Editing a minibinder against a PKD domain-containing protein

The target was a PKD domain-containing protein from Chitinophagaceae.

Target sequence, possibly a single domain: MLAAIATISSCSKAIDCVLEGATTSISATKDASNVKQYTFKPGYLGSHSVSTVDWDFGDGQKTTTTGVASVVHTYATAGTKQVKATIKIKNKNKTCSAMPQKAVEVQ

Starting binder: NSEEEVKEFKNELRKTLKEIADEYEEKGGNMSKEEMRRLKERKFREVKKRYRKMKKKLREENKEELEEMVDRLFDIIKKAQ

The two are predicted to dock like this:
Amino acid sequence: MLAAIATISSCSKAIDCVLEGATTSISATKDASNVKQYTFKPGYLGSHSVSTVDWDFGDGQKTTTTGVASVVHTYATAGTKQVKATIKIKNKNKTCSAMPQKAVEVQ
Amino acid sequence: NSEEEVKEFKNELRKTLKEIADEYEEKGGNMSKEEMRRLKERKFREVKKRYRKMKKKLREENKEELEEMVDRLFDIIKKAQ
Repeated sequence: MLAAIATISSCSKAIDCVLEGATTSISATKDASNVKQYTFKPGYLGSHSVSTVDWDFGDGQKTTTTGVASVVHTYATAGTKQVKATIKIKNKNKTCSAMPQKAVEVQ
Repeated sequence: NSEEEVKEFKNELRKTLKEIADEYEEKGGNMSKEEMRRLKERKFREVKKRYRKMKKKLREENKEELEEMVDRLFDIIKKAQ
């Protein structure tokens, strides 16, 4: 990252993508009635917009959502699941990508 | 509010990185390793102070998501040094 930033240090687009991506996150909320069911939502505190989110729930299941829409996922087994979200951030004529991750302890 | 403070920190970091890049470009890319090191030390000093203060506040307020964002923003600084 440092070398890439220094190499393209005059390019405000690269700096923008790194900073916007740092403000991405995964919100995970356990269902009150089903301990294996979670609602996931992408977080973003940046200046642009989220276009798509590719979800990897850490159990072999995957899906794609649009914008900041939530997704409900029910796990078949207990254990630690590494959830990954590939968040595409639209900046007018360019797209940035970020991949926040979150460990979820499924009961 | 704490979300606005994180956004302001992001913007301060953007400005700081741009200032470093602009000084490098002003010299036509003719900056020694020592000159670059000193520039980074000078420019990041206040950003690091703000990071430590924000992290403490967010931790005390149990703002885990925002604290993680601030940590990721700070990782950019750590990799820039």

Every structure described here, and every gain, loss or lack of change in binding, was estimated by computation rather than measured.

Round 1 made the binder edits Y24L and I76F. Tyr24 had no steady target contact, while Ile76 lay against the target's Val18 and Leu19. Predicted binding was essentially unchanged, and the starting design remained the baseline. Leu24 reached target Ala6 and the larger Phe76 added target Ile8, but the extra hydrophobic contact brought no net benefit.

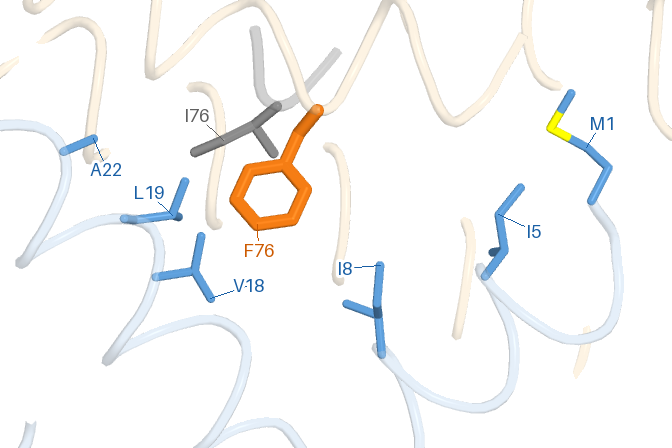
I76F, with the old side chain in gray, the new one in orange, and target residues including Ile8, Val18 and Leu19 in blue. In every panel, a dashed line is a polar contact in that particular model; the description keeps to bonds found in a majority of the models.

Round 2 combined K7E, R14K and L73D. Lys7 touched target Leu45, Arg14 formed salt bridges with target Asp16 and Glu20, and Leu73 rested on target Leu19 and Ala22. The calculation strongly disfavored the variant and found no reliable bound arrangement. Placing aspartate against a hydrophobic patch was a plausible cause, since burying a charge is costly, though the edits were not separated.

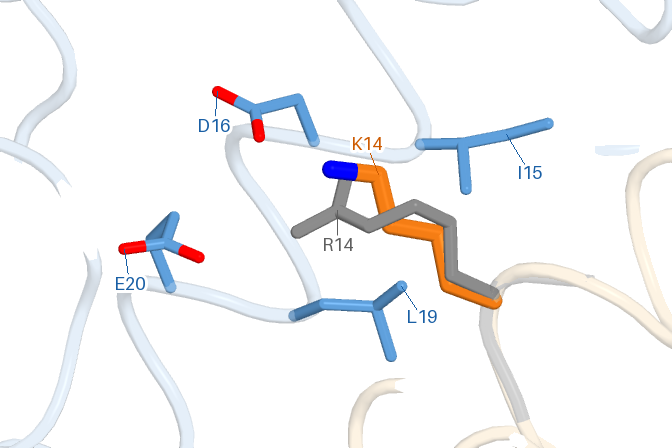
R14K near target Asp16, Leu19 and Glu20.

Round 3 introduced E3Q, R72I and I76S. Glu3 touched target Leu45, Arg72 hydrogen-bonded to the target backbone at Ala22 and Thr24, and Ile76 covered target Val18 and Leu19. Predicted binding was greatly reduced, and the binder could not be placed with confidence. Isoleucine's side chain cannot form hydrogen bonds and serine offers little hydrophobic surface, so either may have contributed.

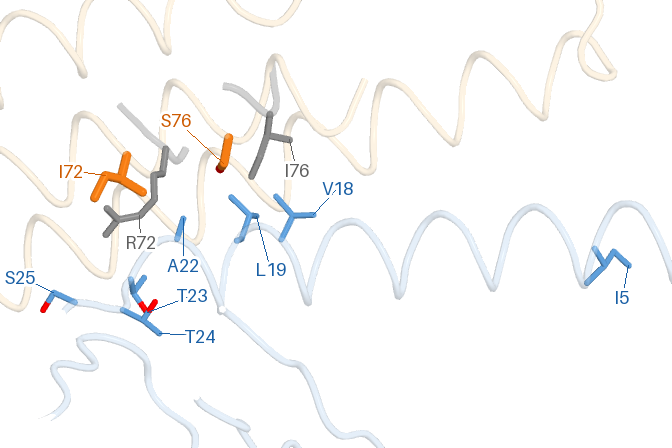
R72I and I76S near target Val18, Leu19, Ala22 and Thr24.

Round 4 tested K40D in the binder's second helix, where Lys40 only grazed target Leu2. This variant was predicted to bind better and became the baseline. Asp40 made no steady target contact, so the contacts did not explain the gain, although a longer-range effect of reversing the charge was possible.

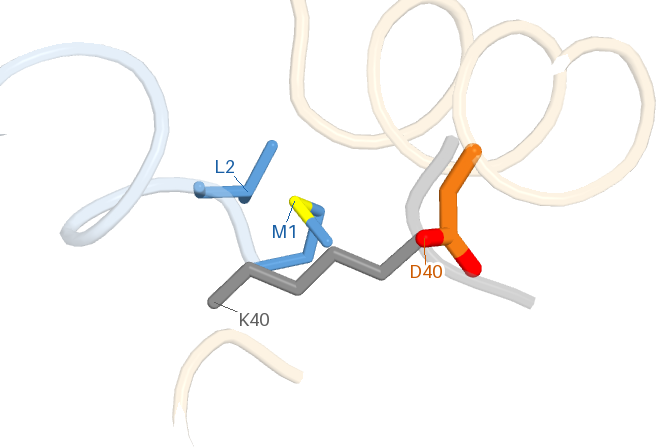
K40D near target Met1 and Leu2.

Round 5 made K7R in the first helix, where Lys7 leaned on target Leu45. Predicted binding stayed about the same, and the edit was not kept. Arg7 hydrogen-bonded to that leucine's backbone, apparently an even trade for the packing it replaced.

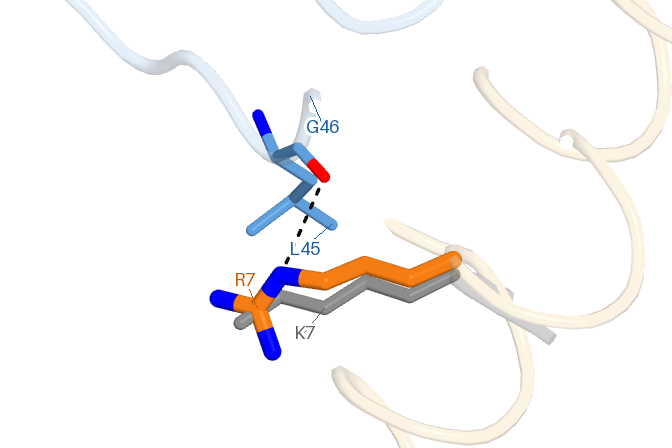
K7R near target Leu45 and Gly46.

Round 6 paired E65V with R72N in the third helix. Glu65 hydrogen-bonded to target Ser25, and Arg72 to the backbone of target Ala22 and Thr24. The pair was heavily disfavored by the calculation, with no dependable model of the complex. Lost hydrogen bonds along this target strand might have been responsible, but this round alone could not apportion blame.

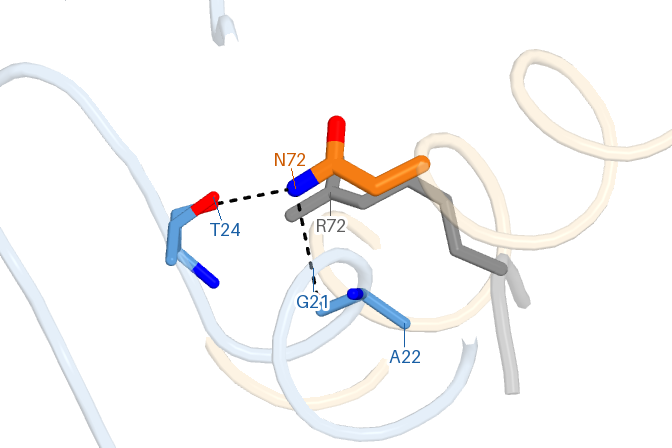
R72N near target Gly21, Ala22 and Thr24.

Round 7 brought together E4Q, K7R and R72N. Glu4 had no steady partner, Lys7 touched target Leu45, and Arg72 bonded to target Ala22 and Thr24. Predicted binding improved, and all three edits entered the baseline. Gln4 stayed off the interface, Arg7 lay on target Leu45, and Asn72 kept the backbone bond to Ala22 but not Thr24. Binder Lys10 exchanged a hydrogen bond to target Ser47 for bonds to target Thr23 and the Leu45 backbone. That rearrangement may have helped, though no single edit could be credited.

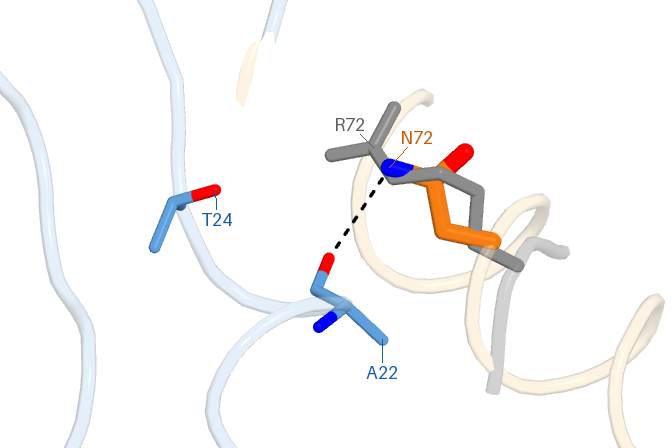
R72N near target Ala22 and Thr24.

Round 8 tried K10E and Y24F. Besides those hydrogen bonds, Lys10 formed a salt bridge with target Glu20, while Tyr24 now rested on target Leu2, Ile5 and Ala6. The variant was expected to be a much weaker binder. Glu10 lost the polar contacts and set a negative charge beside Glu20, and Phe24 retained only Ile5. Repulsion was a likely cause, perhaps compounded by poorer packing.

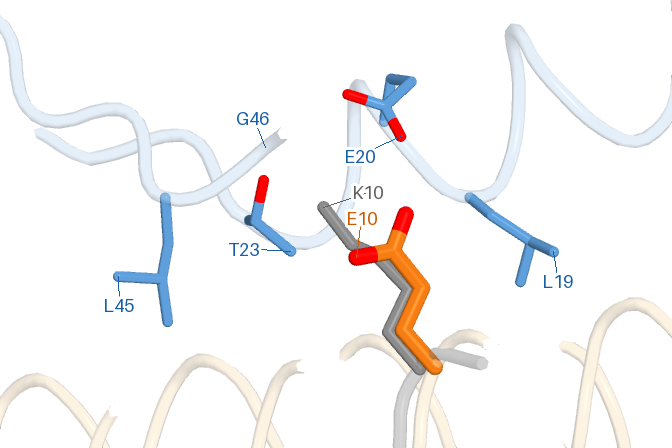
K10E near target Leu19, Glu20, Thr23 and Leu45.

Round 9 tested E65V alone, with Glu65 now lying against target Ser27. Predicted binding fell sharply, and no trustworthy complex emerged. Valine is short, nonpolar and less suited to helices, any of which could have hurt beside this serine-bearing strand. The result suggested that E65V also accounted for the loss in round 6.

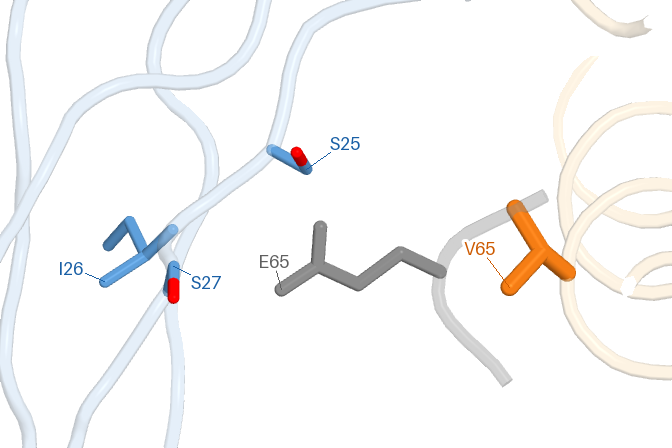
E65V near target Ser25, Ile26 and Ser27.

Round 10 made Q81Y at the binder's C-terminus, where Gln81 touched target Met1. The calculation showed no real preference, so the baseline stood. Tyr81 found no steady partner, suggesting that this terminal contact mattered little.

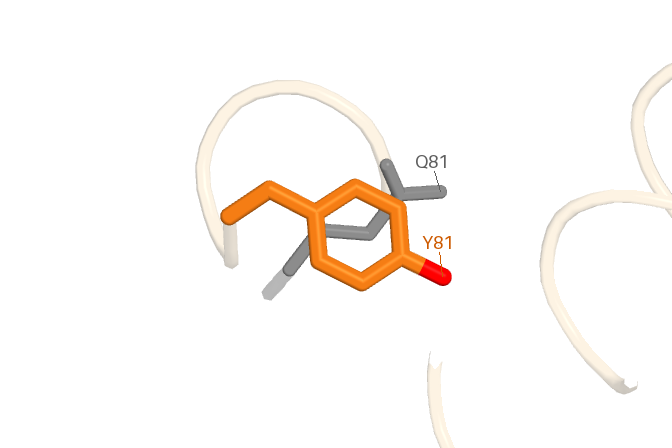
Q81Y, with no target residue close enough to be drawn.

Round 11 combined R14K and E65V. Arg14 paired with target Asp16 and Glu20 and lay across target Leu19, while Glu65 touched target Ser27. The variant was predicted to bind far worse, and its placement was uncertain. Because E65V alone had done likewise, this revealed little about lysine at binder position 14.

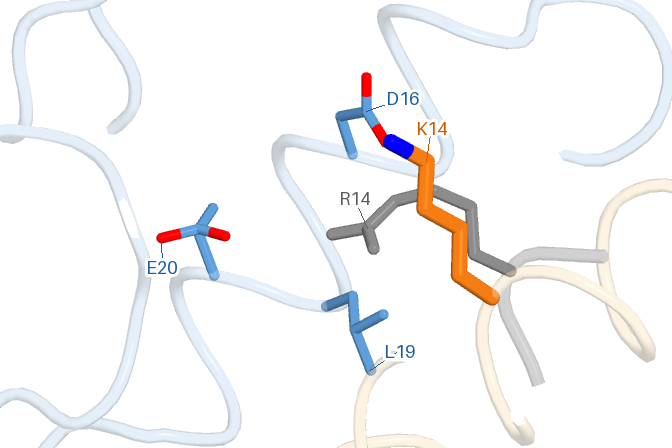
R14K near target Asp16, Leu19 and Glu20.

Round 12 introduced K10I, replacing the lysine that contacted target Leu19, Glu20, Thr23 and Leu45. Predicted binding was greatly reduced. Ile10 merely rested against Thr23, and binder Asn72 lost its hydrogen bond to target Ala22. No repulsion had been introduced here, so the lysine's own salt bridge and hydrogen bonds seemed important.

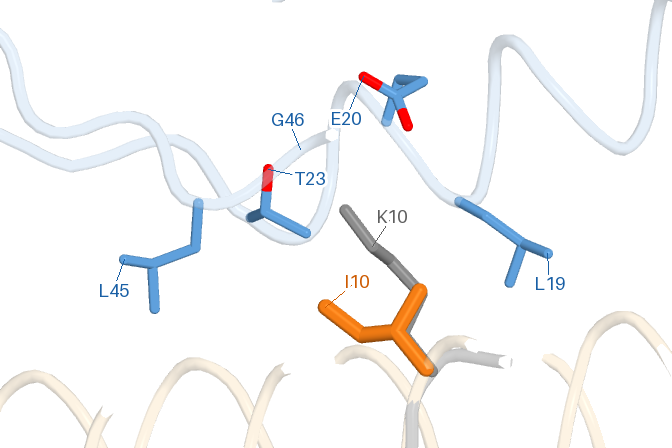
K10I near target Leu19, Glu20, Thr23 and Leu45.

Round 13 made E68R and M69I. Glu68 brushed target Gln101, and Met69 nestled against target Thr23 and Leu45. The calculation strongly disfavored the pair and gave no convincing bound structure. Branched isoleucine may have fitted poorly where flexible methionine had sat, although the neighboring charge reversal could also have mattered.

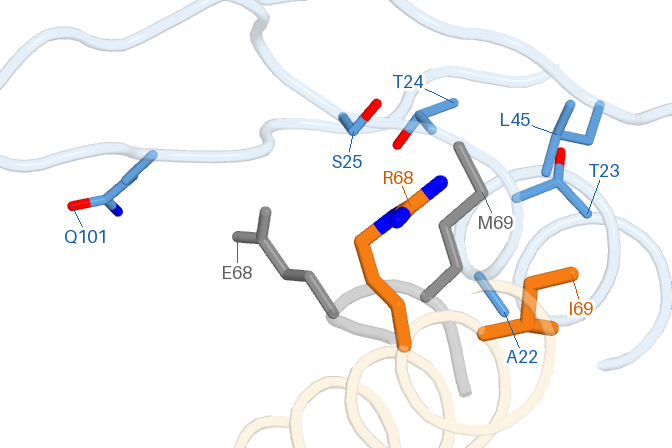
M69I and E68R near target Thr23, Leu45 and Gln101.

Round 14 joined E65D to two reversions, R7K and N72R. Glu65, Arg7 and Asn72 contacted target Ser27, Leu45 and Ala22, respectively. The variant was predicted to bind worse. Lys7 still touched Leu45 and Arg72 regained the backbone bond to target Thr24, but the shorter Asp65 had no steady contact. Binder Lys10 also traded its bonds to target Thr23 and Leu45 back for Ser47. Either loss could have contributed.

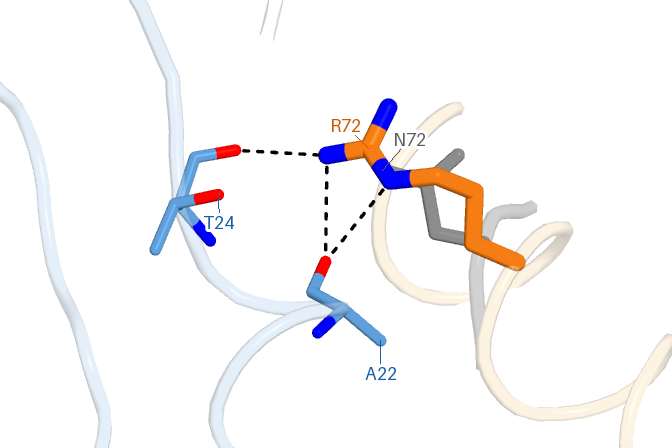
N72R near target Ala22 and Thr24.

Round 15 tried R14M, Y24V and E65H. Arg14 bridged target Asp16 and Glu20, Tyr24 covered target Leu2, Ile5 and Ala6, and Glu65 met target Ser27. A much weaker binder was expected from these edits. Met14 lay against target Ile15, Asp16 and Leu19 without salt bridges, Val24 kept only Ala6, and His65 scarcely reached target Ser25. The damage may have been shared among the sites.

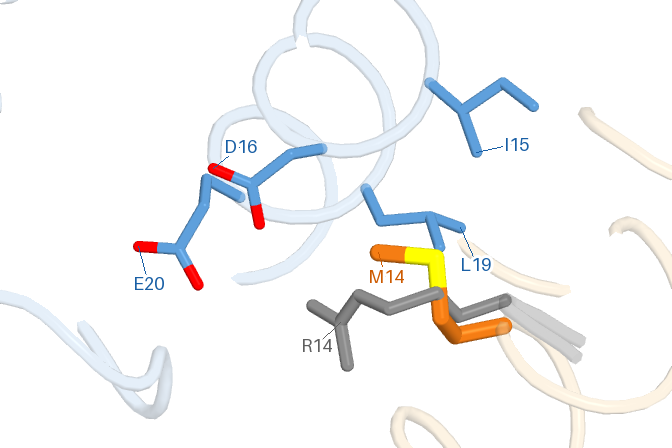
R14M near target Ile15, Asp16, Leu19 and Glu20.

Round 16 tested M31H in a binder loop, where Met31 had no steady target contact. Predicted binding was reduced. His31 had no steady contact either, yet binder Lys10 lost its hydrogen bonds to target Thr23 and Leu45. The contacts did not explain how a loop edit could cause that shift.

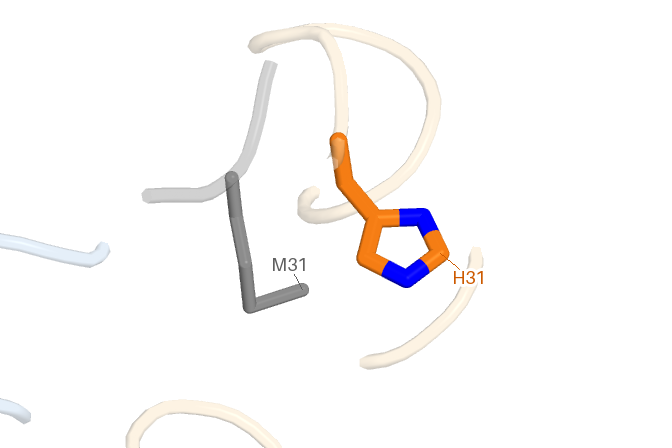
M31H, with no target residue close enough to be drawn.

Round 17 made E65S, replacing the glutamate beside target Ser27. The edit was disfavored by the calculation, even though Ser65 hydrogen-bonded to target Ser25. Elsewhere, target Ile5 met binder Ala80 instead of Tyr24. Taken with the valine, aspartate and histidine variants, this suggested that glutamate's reach and preference for helices mattered beyond polarity or charge alone.

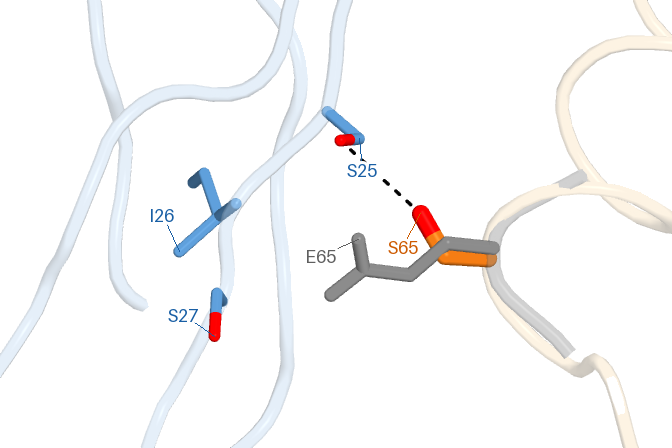
E65S near target Ser25, Ile26 and Ser27.

Round 18 paired L66V with K79F. Leu66 made only glancing contact with target Leu45, as did Lys79 with target Ala4. The variant was predicted to bind far worse and could not be reliably positioned. Such light contacts did not explain the loss, which might have reflected disturbed packing within the binder.

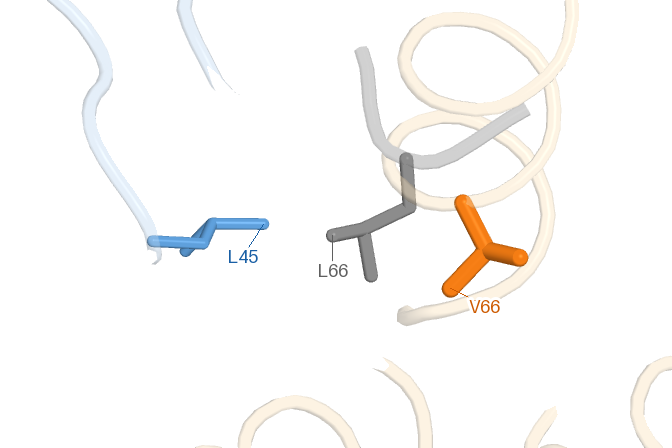
L66V near target Leu45.

Round 19 combined E46P and A80L. Glu46, in the second helix, had no steady target contact, and Ala80 only skimmed target Met1, Ala4 and Ile5. The calculation favored the variant, and both edits joined the baseline. Leu80 settled against target Ala4 and Ile8, binder Leu17 gained contact with target Leu19, and binder Ala21 formed a backbone hydrogen bond to target Ser9. Fuller hydrophobic packing was a plausible reason. Pro46 stayed off the interface, but proline can bend a helix, so its contribution could not be excluded.

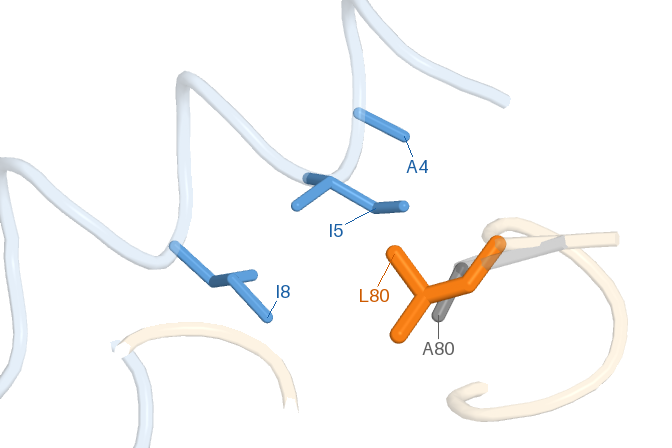
A80L near target Ala4, Ile5 and Ile8.

The best design carried E4Q, K7R, K40D, E46P, R72N and A80L. It had a confidently modelled interface and was predicted to bind far better than the start.

Best binder: NSEQEVREFKNELRKTLKEIADEYEEKGGNMSKEEMRRLDERKFRPVKKRYRKMKKKLREENKEELEEMVDNLFDIIKKLQ

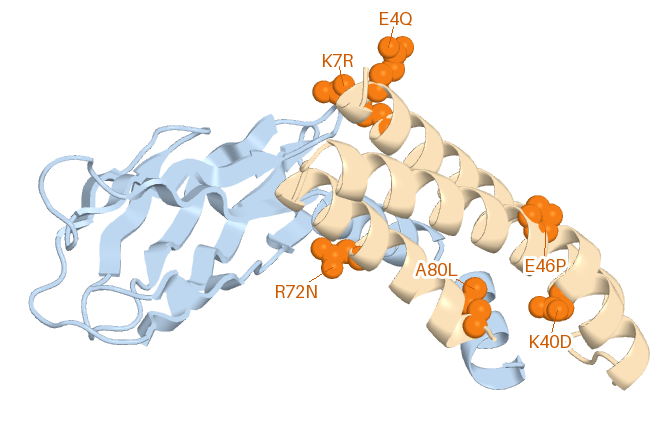
The whole final complex, with the target in pale blue, the binder in pale orange, and side chains that differ from the start as orange spheres.

Overall, the predictions favored a binder whose first and third helices presented hydrophobic side chains to the target's helices. Binder Leu13, Leu17, Leu73 and Ile76 covered the patch around target Val18, Leu19 and Ala22, while binder Met69 reached target Thr23 and Leu45. Binder Tyr24 and Leu80 supplied bulk against the target's N-terminal helix, joined in the best design by Ile20, Met31 and Met36.

Around that packing, the predictions favored long, positive side chains at binder positions 10 and 14, with lysine facing target Glu20 and Thr23 and arginine facing target Asp16 and Glu20. They also preferred glutamate at binder position 65, beside target Ser25 and Ser27, and a hydrogen-bond donor such as asparagine at 72 for the target's Ala22 backbone. Single edits argued most directly against replacing binder Lys10, Glu65 or Met31. Combined edits warned, less certainly, against removing the charge at binder position 14, putting charged or small polar residues at 73 and 76, or introducing beta-branched side chains at 66 and 69.